# Reading a nanobody's interface with CheW, mutant by mutant

The starting design was a nanobody that set all three of its binding loops, CDR1, CDR2 and CDR3, against a strand-rich face of the chemotaxis protein CheW from Bacillota. Every structure and effect described here came from computational prediction, not from measurement.

CheW sequence: MAERQYVIFKLCGEEYGVAIQHVQEITEYKQATSVPNVPDFIEGIINLRGNITPIVSLKKKFNLQEKEIKESNRIIIINLMDKQVGFIVDDASQVLTMDEKQIENPPELLTGIERQYIIGIGKVDEKIIILLDLEKILTEKEKQEIQAM

Starting nanobody sequence: QVQLVESGGGLVQPGGSLRLSCAASGFTFSSSSFWQMGWFRQAPGQGLEAVAAITLGIEYTYYADSVKGRFTISRDNSKNTLYLQMNSLRAEDTAVYYCAARDYVNFNDLLGMDYWGQGTLVTVSS

Residues are numbered sequentially along each chain, without an antibody numbering scheme. In the nanobody's CDR3, Phe107 rested on a hydrophobic patch formed by CheW's Val7, Ile20, Val23 and Ile26. Nearby, Val105 paired its backbone with that of CheW's Ile26, and Tyr104 lay against CheW's Glu25 and Arg49.

From CDR2, Ile58 covered the target's Ser93, Gln94 and Val95, while Tyr60 met its Ile20. From CDR1, Ser33 hydrogen-bonded to the target's Arg74, and Phe34 touched its Ile26, Ala92 and Ser93. All mutations were made in the nanobody, each time on the best design so far, called the current lead.

## CDR3 along the target's strand

The first mutant changed Tyr104 to Asn and Asn108 to Phe, and its predicted interaction with CheW suffered. It gave up the ring that lay against the target's Glu25 and Arg49, and added one where Asn108 had only grazed the target's Val23. The mutant could not be placed reliably on CheW, so neither mutation could be singled out.

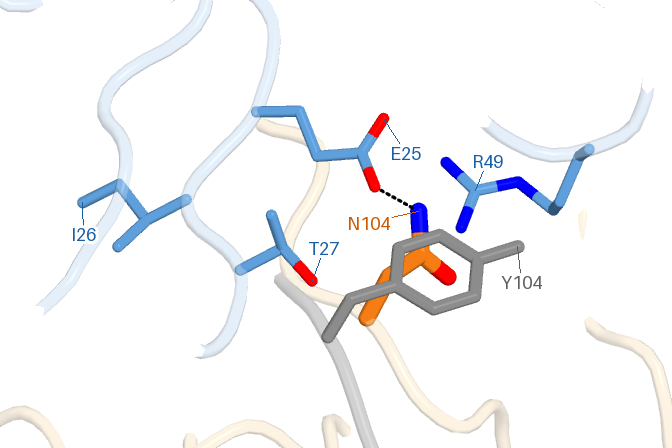
Tyr104 to Asn, with the old side chain in gray, the new one in orange, and CheW's Glu25, Ile26, Thr27 and Arg49 in blue. Dashes in these pictures mark polar contacts in a single prediction; the text counts only contacts that most of the models share.

Thr55 to Ala with Asn108 to Arg was a probable improvement in modelled binding. Position 55 had no consistent contact with CheW in either form, whereas the long Arg108 hydrogen-bonded to the backbone of the target's Gln21 and leaned on its Gln24. Elsewhere, Ile58 reached CheW's Ile26, Glu59 paired backbones with CheW's Ser93, and Asn106 hydrogen-bonded to CheW's Glu25. The arginine's reach offered a plausible explanation, though the mutations were not tested apart. Both were carried forward in the current lead.

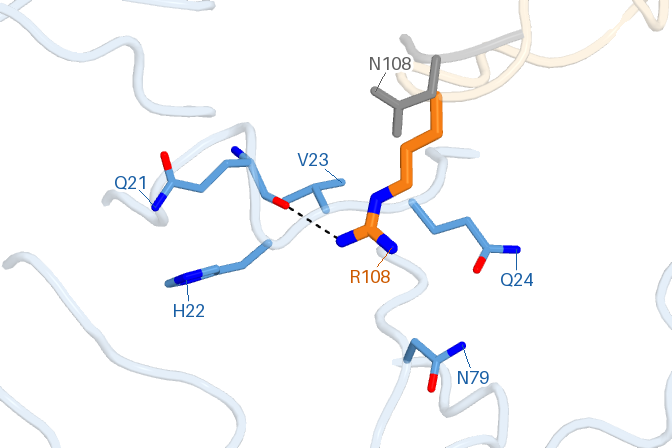
Asn108 to Arg, beside CheW's Gln21, His22, Val23 and Gln24.

After Phe107 to Trp, predicted affinity decreased relative to the current lead. The larger ring covered the same hydrophobic patch, but a backbone hydrogen bond between position 107 and CheW's Gln24 disappeared. Neighboring Asn106 also switched its hydrogen bond from the target's Glu25 to the Gln24 backbone, suggesting that the loop had shifted to accommodate the bulk.

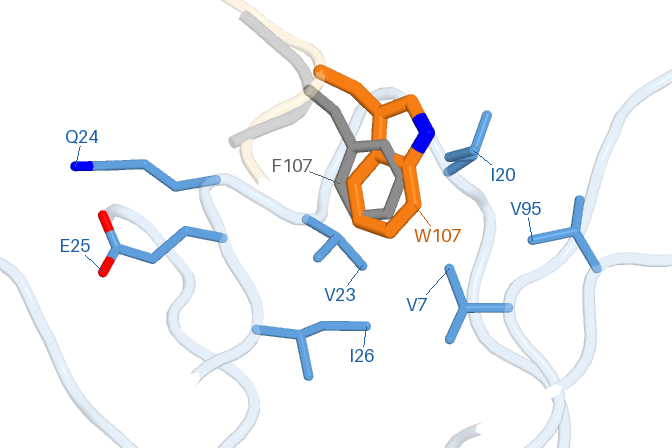
Phe107 to Trp, among CheW's Val7, Ile20, Val23, Gln24 and Ile26.

With Ser33 to Gly and Phe107 to Trp together, computed binding dropped. Glycine had no hydroxyl to offer CheW's Arg74. The tryptophan stayed on the patch and hydrogen-bonded to the backbone of the target's Val23, but the loop lost its bonds to the target's Gln24 and Glu25. Since tryptophan was unfavorable alone, the glycine's own cost remained unclear.

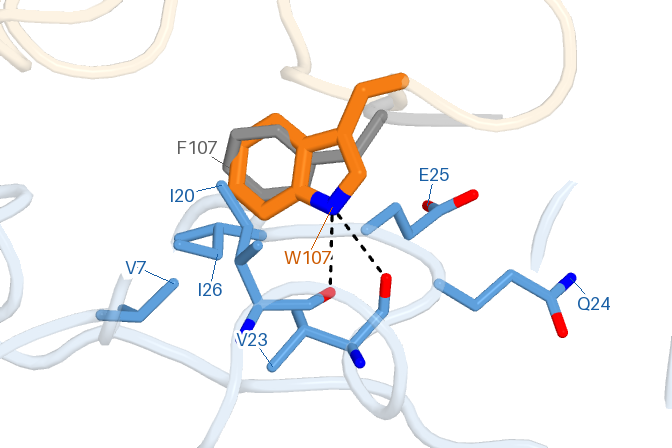
Phe107 to Trp in the double mutant, with CheW's Val7, Ile20, Val23 and Ile26.

## The polar contacts and the tyrosines

Ser33 to Glu with Glu59 to Trp left the predicted interaction essentially unaffected. Glu33 turned the hydrogen bond with CheW's Arg74 into a salt bridge, and Trp59 extended the backbone pairing from the target's Ser93 to its Val95. Polar groups must shed water to pair up, which may explain why the new bonds brought no net gain. The mutations might also have offset each other, and neither was kept.

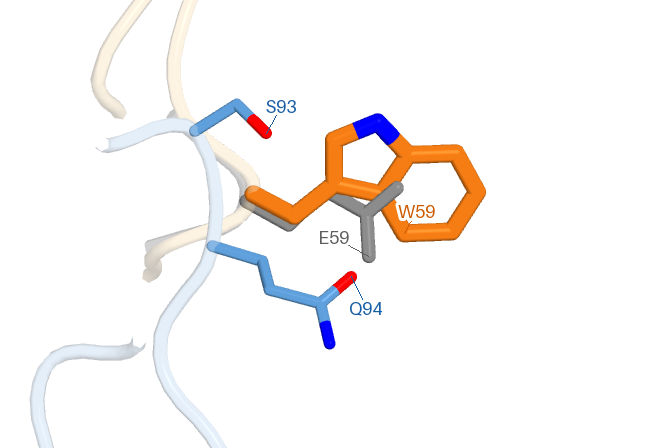
Glu59 to Trp, next to CheW's Ser93 and Gln94.

Val105 to Ile with Arg108 to His came out as a probable gain in computed binding. Ile105 preserved the backbone pairing with CheW's Ile26. Where arginine had bonded to the backbone of the target's Gln21, histidine rested against that residue and bonded to the backbones of the target's Ile20 and Val23. Ile58 moved from CheW's Ile26 to its Ala92 and Val95, while the nanobody's Glu59 and Asn106 lost their hydrogen bonds. This mutant became the current lead.

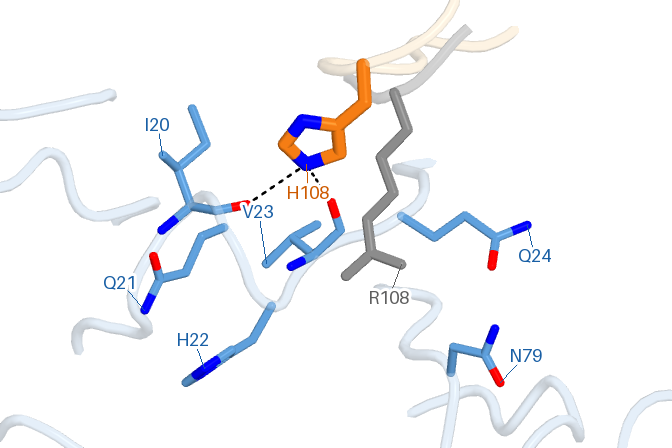
Arg108 to His, with CheW's Ile20, Gln21, Val23 and Gln24.

Following Tyr60 to Ile and Tyr104 to Thr, expected affinity decreased sharply. Tyr60 had covered CheW's Ile20 and Val95, and Tyr104 its Glu25 and Arg49. The shorter, branched replacements may have been unable to span those surfaces, but the prediction gave no dependable arrangement in which to check.

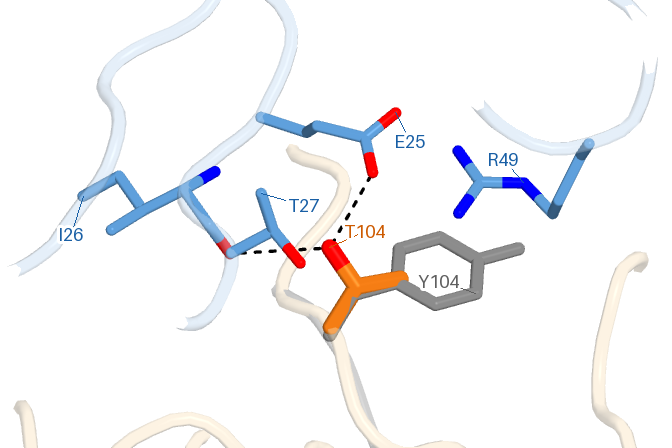
Tyr104 to Thr, near CheW's Glu25, Thr27 and Arg49.

When His108 to Arg was made alone, predicted binding dropped. Arginine returned to the backbone of CheW's Gln21 and gave up histidine's bonds to the target's Ile20 and Val23. Because the nanobody's Ile105 stayed in place, this comparison isolated histidine's advantage. Its compact ring, able to donate and accept hydrogen bonds, probably matched this stretch of backbone better than a long, flexible chain.

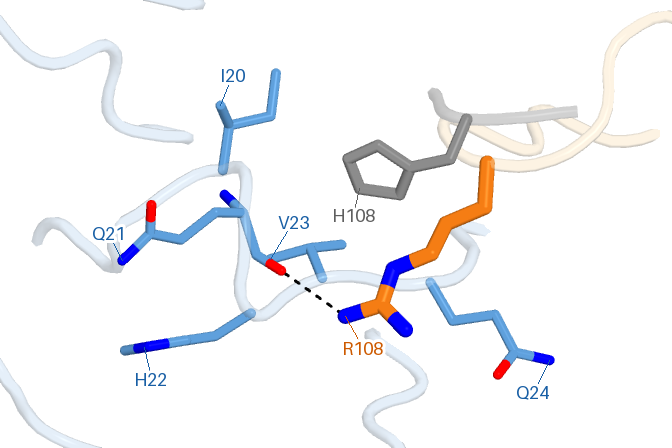
His108 to Arg, alongside CheW's Ile20, Gln21 and Val23.

## The hydrophobic patch and the CDR2 edge

With Ile105 to Trp and Phe107 to Trp, the modelled interaction suffered badly. Trp105 kept its backbone pairing and spread over CheW's Val7, Ile20, Ile26 and Val95, all of which Phe107 had covered in the current lead. Trp107 was left with only the target's Ile20. The large rings appeared to compete for the same patch.

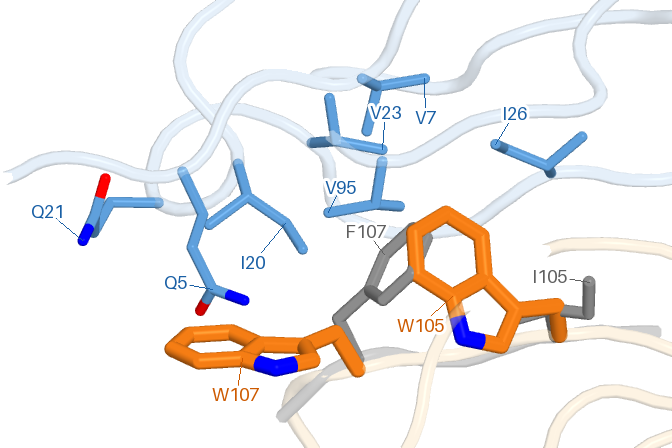
Ile105 to Trp and Phe107 to Trp, with CheW's Val7, Ile20, Val23, Ile26 and Val95.

Glu59 to Lys with Phe107 to Ile was a probable impairment of modelled binding, and a large one. Lys59 paired backbones with CheW's Ser93 and Val95, which glutamate had only brushed, and touched its Gln94. Ile107, however, reached only Ile20 of the target's patch. Isoleucine is hydrophobic too, so the likely lesson was that the patch needed the breadth of a ring, although this mutation was not tested alone.

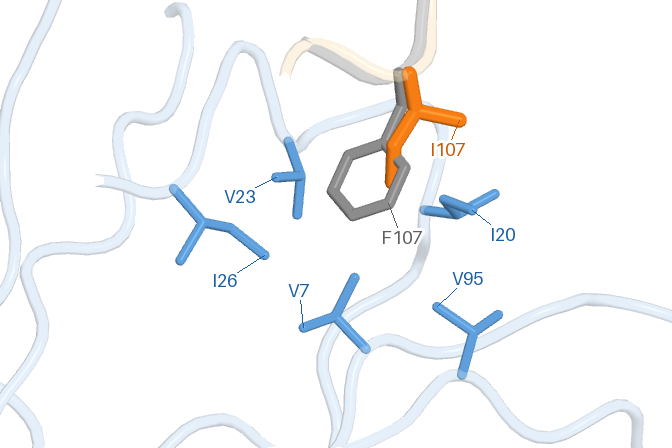
Phe107 to Ile, facing CheW's Val7, Ile20, Val23, Ile26 and Val95.

After Tyr104 to Asn and Phe107 to Met, computed affinity fell far below that of the current lead. Asn104 hydrogen-bonded to CheW's Glu25 but no longer met its Arg49. Met107 held on to the target's Ile20, Val23 and Ile26 and paired backbones with its Gln24, yet missed its Val7 and Val95. New hydrogen bonds apparently could not make up for the lost aromatic surfaces.

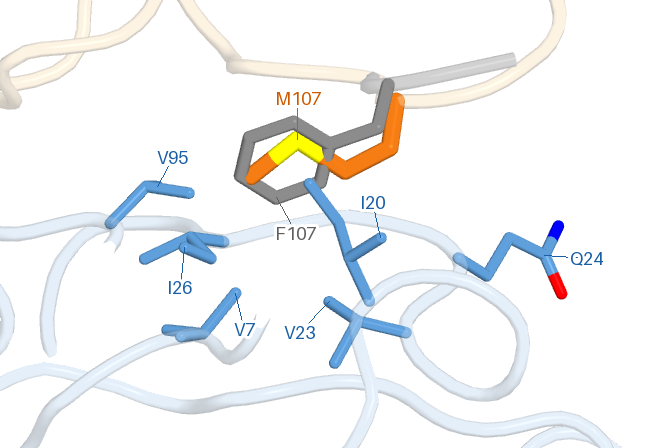
Phe107 to Met, with CheW's Val7, Ile20, Val23, Gln24, Ile26 and Val95.

Given Glu59 to Val alone, predicted binding stayed about level, and the current lead was retained. Like lysine, valine paired backbones with CheW's Ser93 and Val95 and touched its Gln94, while neighboring Ile58 traded the target's Val95 for its Ile26. Very different side chains had now supported this pairing without an overall gain, suggesting that position 59 was tolerant but added little.

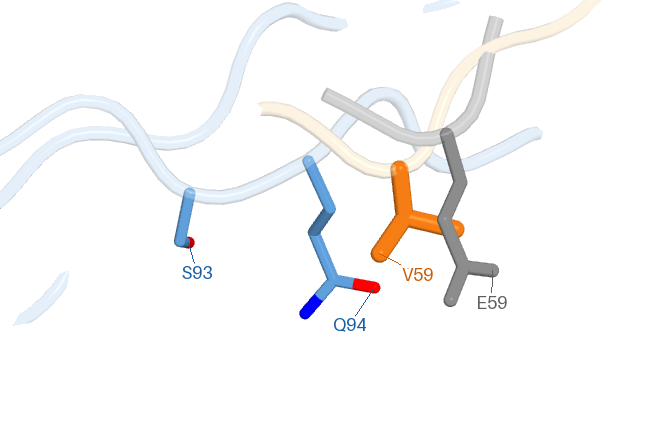
Glu59 to Val, beside CheW's Ser93 and Gln94.

## Around CheW's Glu25 and Ile26

The predicted interaction suffered heavily under Ile105 to Ala and His108 to Asn. Ala105 still paired with the backbone of CheW's Ile26, and Asn108 still bonded to that of its Val23, but histidine's contacts with the target's Ile20 and Gln21 were gone. The nanobody's Ile58, Tyr60 and Phe107 also lost touch with CheW's Ala92, Val95 and Val7, respectively. Shrinking both side chains seemed to loosen the wider interface.

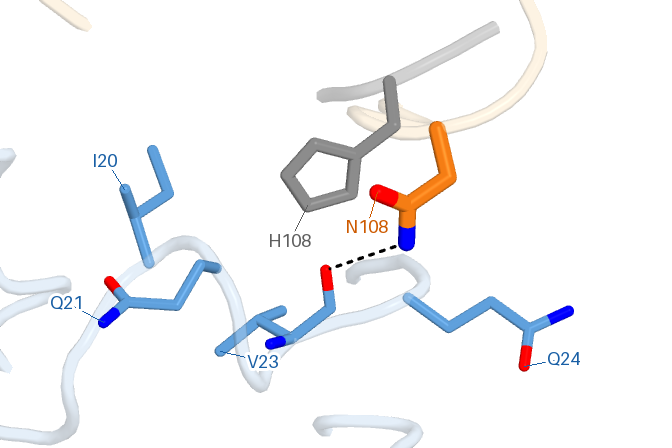
His108 to Asn, near CheW's Ile20, Gln21, Val23 and Gln24.

Ile105 to Tyr was predicted to impair binding severely. The backbone pairing survived and the ring even added contact with CheW's Ile26, although Ile58 left the target's Ala92 and Asn106 shifted from the target's Glu25 to its Gln24 backbone. These modest changes did not explain so large a loss. One possibility was that a compact, beta-branched residue such as valine or isoleucine held the loop in a better shape.

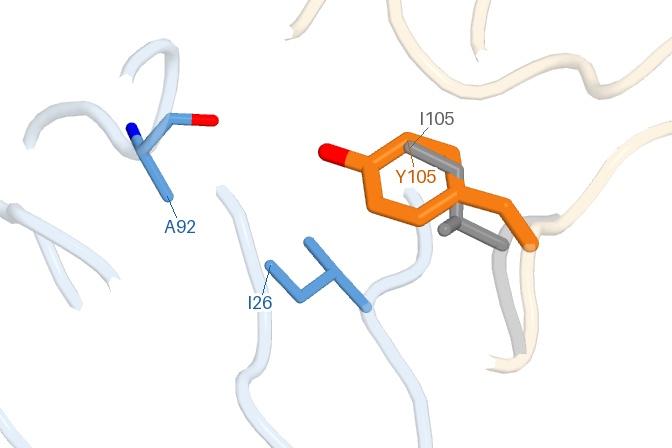
Ile105 to Tyr, with CheW's Ile26 and Ala92.

Following Tyr60 to Arg and Tyr104 to Trp, expected affinity decreased steeply. No trustworthy placement emerged, so only the old contacts offered clues. Arginine would have brought a charge to CheW's nonpolar Ile20 and Val95, and tryptophan may have fitted poorly against its Glu25 and Arg49.

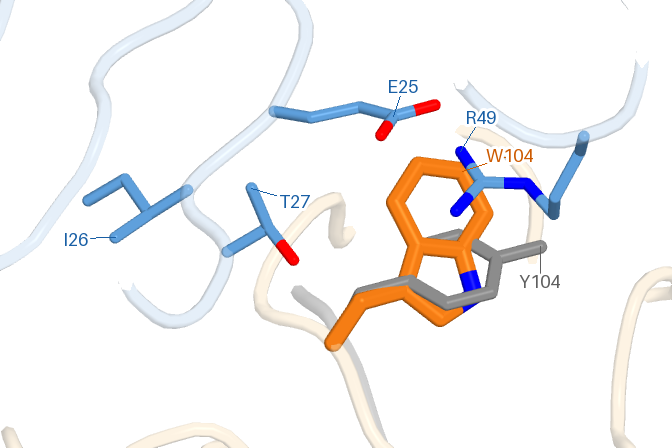
Tyr104 to Trp, with the mutant laid onto the earlier design's pose beside CheW's Glu25, Ile26, Thr27 and Arg49.

With Tyr104 to Lys and Ile105 to Leu, modelled binding dropped a long way. Lys104 put a positive charge close to CheW's positive Arg49, making repulsion a likely contributor. Leu105 kept the backbone bond to the target's Ile26, though losing the beta branch may have carried its own cost. Ser33 also lost its hydrogen bond to CheW's Arg74, and Asn106 its contact with CheW's Glu25.

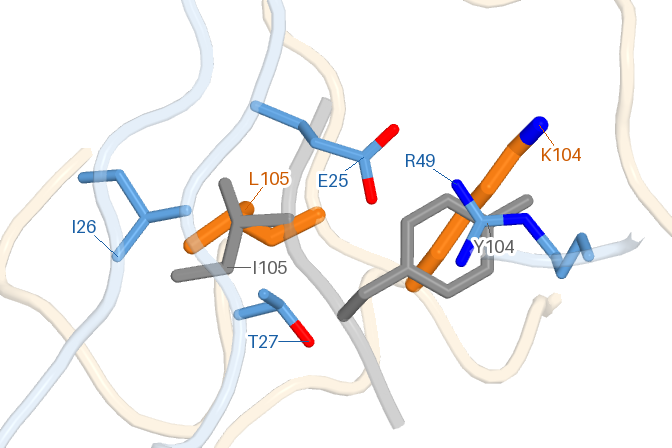
Tyr104 to Lys and Ile105 to Leu, next to CheW's Glu25, Ile26, Thr27 and Arg49.

## CDR1 and the middle of CDR3

When Phe34 was changed to Val, the predicted interaction benefited. In the current lead, the phenylalanine had been resting only on CheW's Arg74. Valine kept that contact and added the target's Thr27 and Glu28, probably because a smaller side chain could settle closer to the strand. The mutation was carried forward.

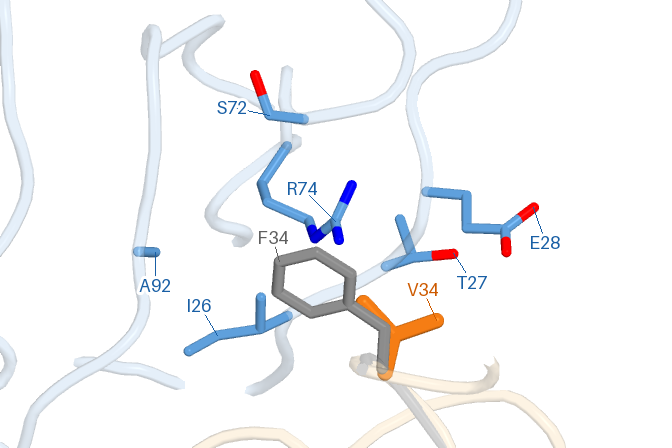
Phe34 to Val, among CheW's Thr27, Glu28 and Arg74.

Asn106 to Leu was a probable impairment of computed binding. Both side chains lay against CheW's Glu25, so the contacts alone did not account for the difference. A polar amide may simply have been a better neighbor for that carboxylate than a hydrocarbon chain.

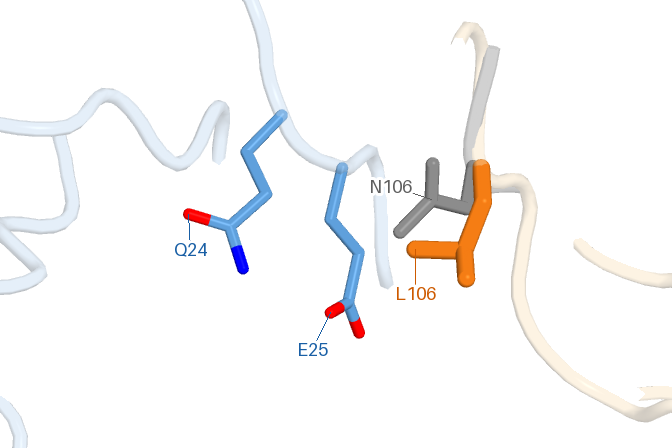
Asn106 to Leu, beside CheW's Gln24 and Glu25.

## What CheW asks of a binder

The best design overall carried Phe34 to Val, Thr55 to Ala, Val105 to Ile and Asn108 to His. Its predicted binding was far better than that of the starting design, with moderate confidence in the modelled interface.

Final nanobody sequence: QVQLVESGGGLVQPGGSLRLSCAASGFTFSSSSVWQMGWFRQAPGQGLEAVAAIALGIEYTYYADSVKGRFTISRDNSKNTLYLQMNSLRAEDTAVYYCAARDYINFHDLLGMDYWGQGTLVTVSS

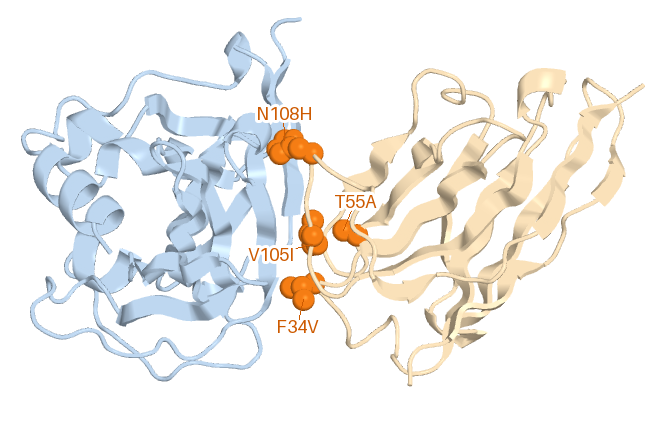
The whole final complex, with CheW in pale blue, the nanobody in pale orange, and the side chains that differ from the start as orange spheres.

The predictions favored an interface built around CDR3. Phenylalanine at 107 suited the patch of CheW's Val7, Ile20, Val23, Ile26 and Val95, and histidine at 108 suited the backbone of the target's Ile20 and Val23. A compact, beta-branched residue at 105 went with backbone pairing to CheW's Ile26, and polar asparagine at 106 was preferred to leucine beside its Glu25.

Around that core, the predictions favored a small valine at 34, with Ser33 bonding to CheW's Arg74 and Ile58 covering its Ser93 to Val95. Tyrosines remained at 104, against the target's Glu25, Thr27 and Arg49, and at 60, against its Ile20 and Val95. Every mutant that replaced either fared worse, though always with another mutation present.

The changes to avoid, by these predictions, were a bulkier or nonaromatic residue at 107, a large ring at 105, and probably a positive charge facing CheW's Arg49. Extra backbone hydrogen bonds at position 59 brought no evident reward, and a close side-chain fit along CDR3 appeared to matter much more.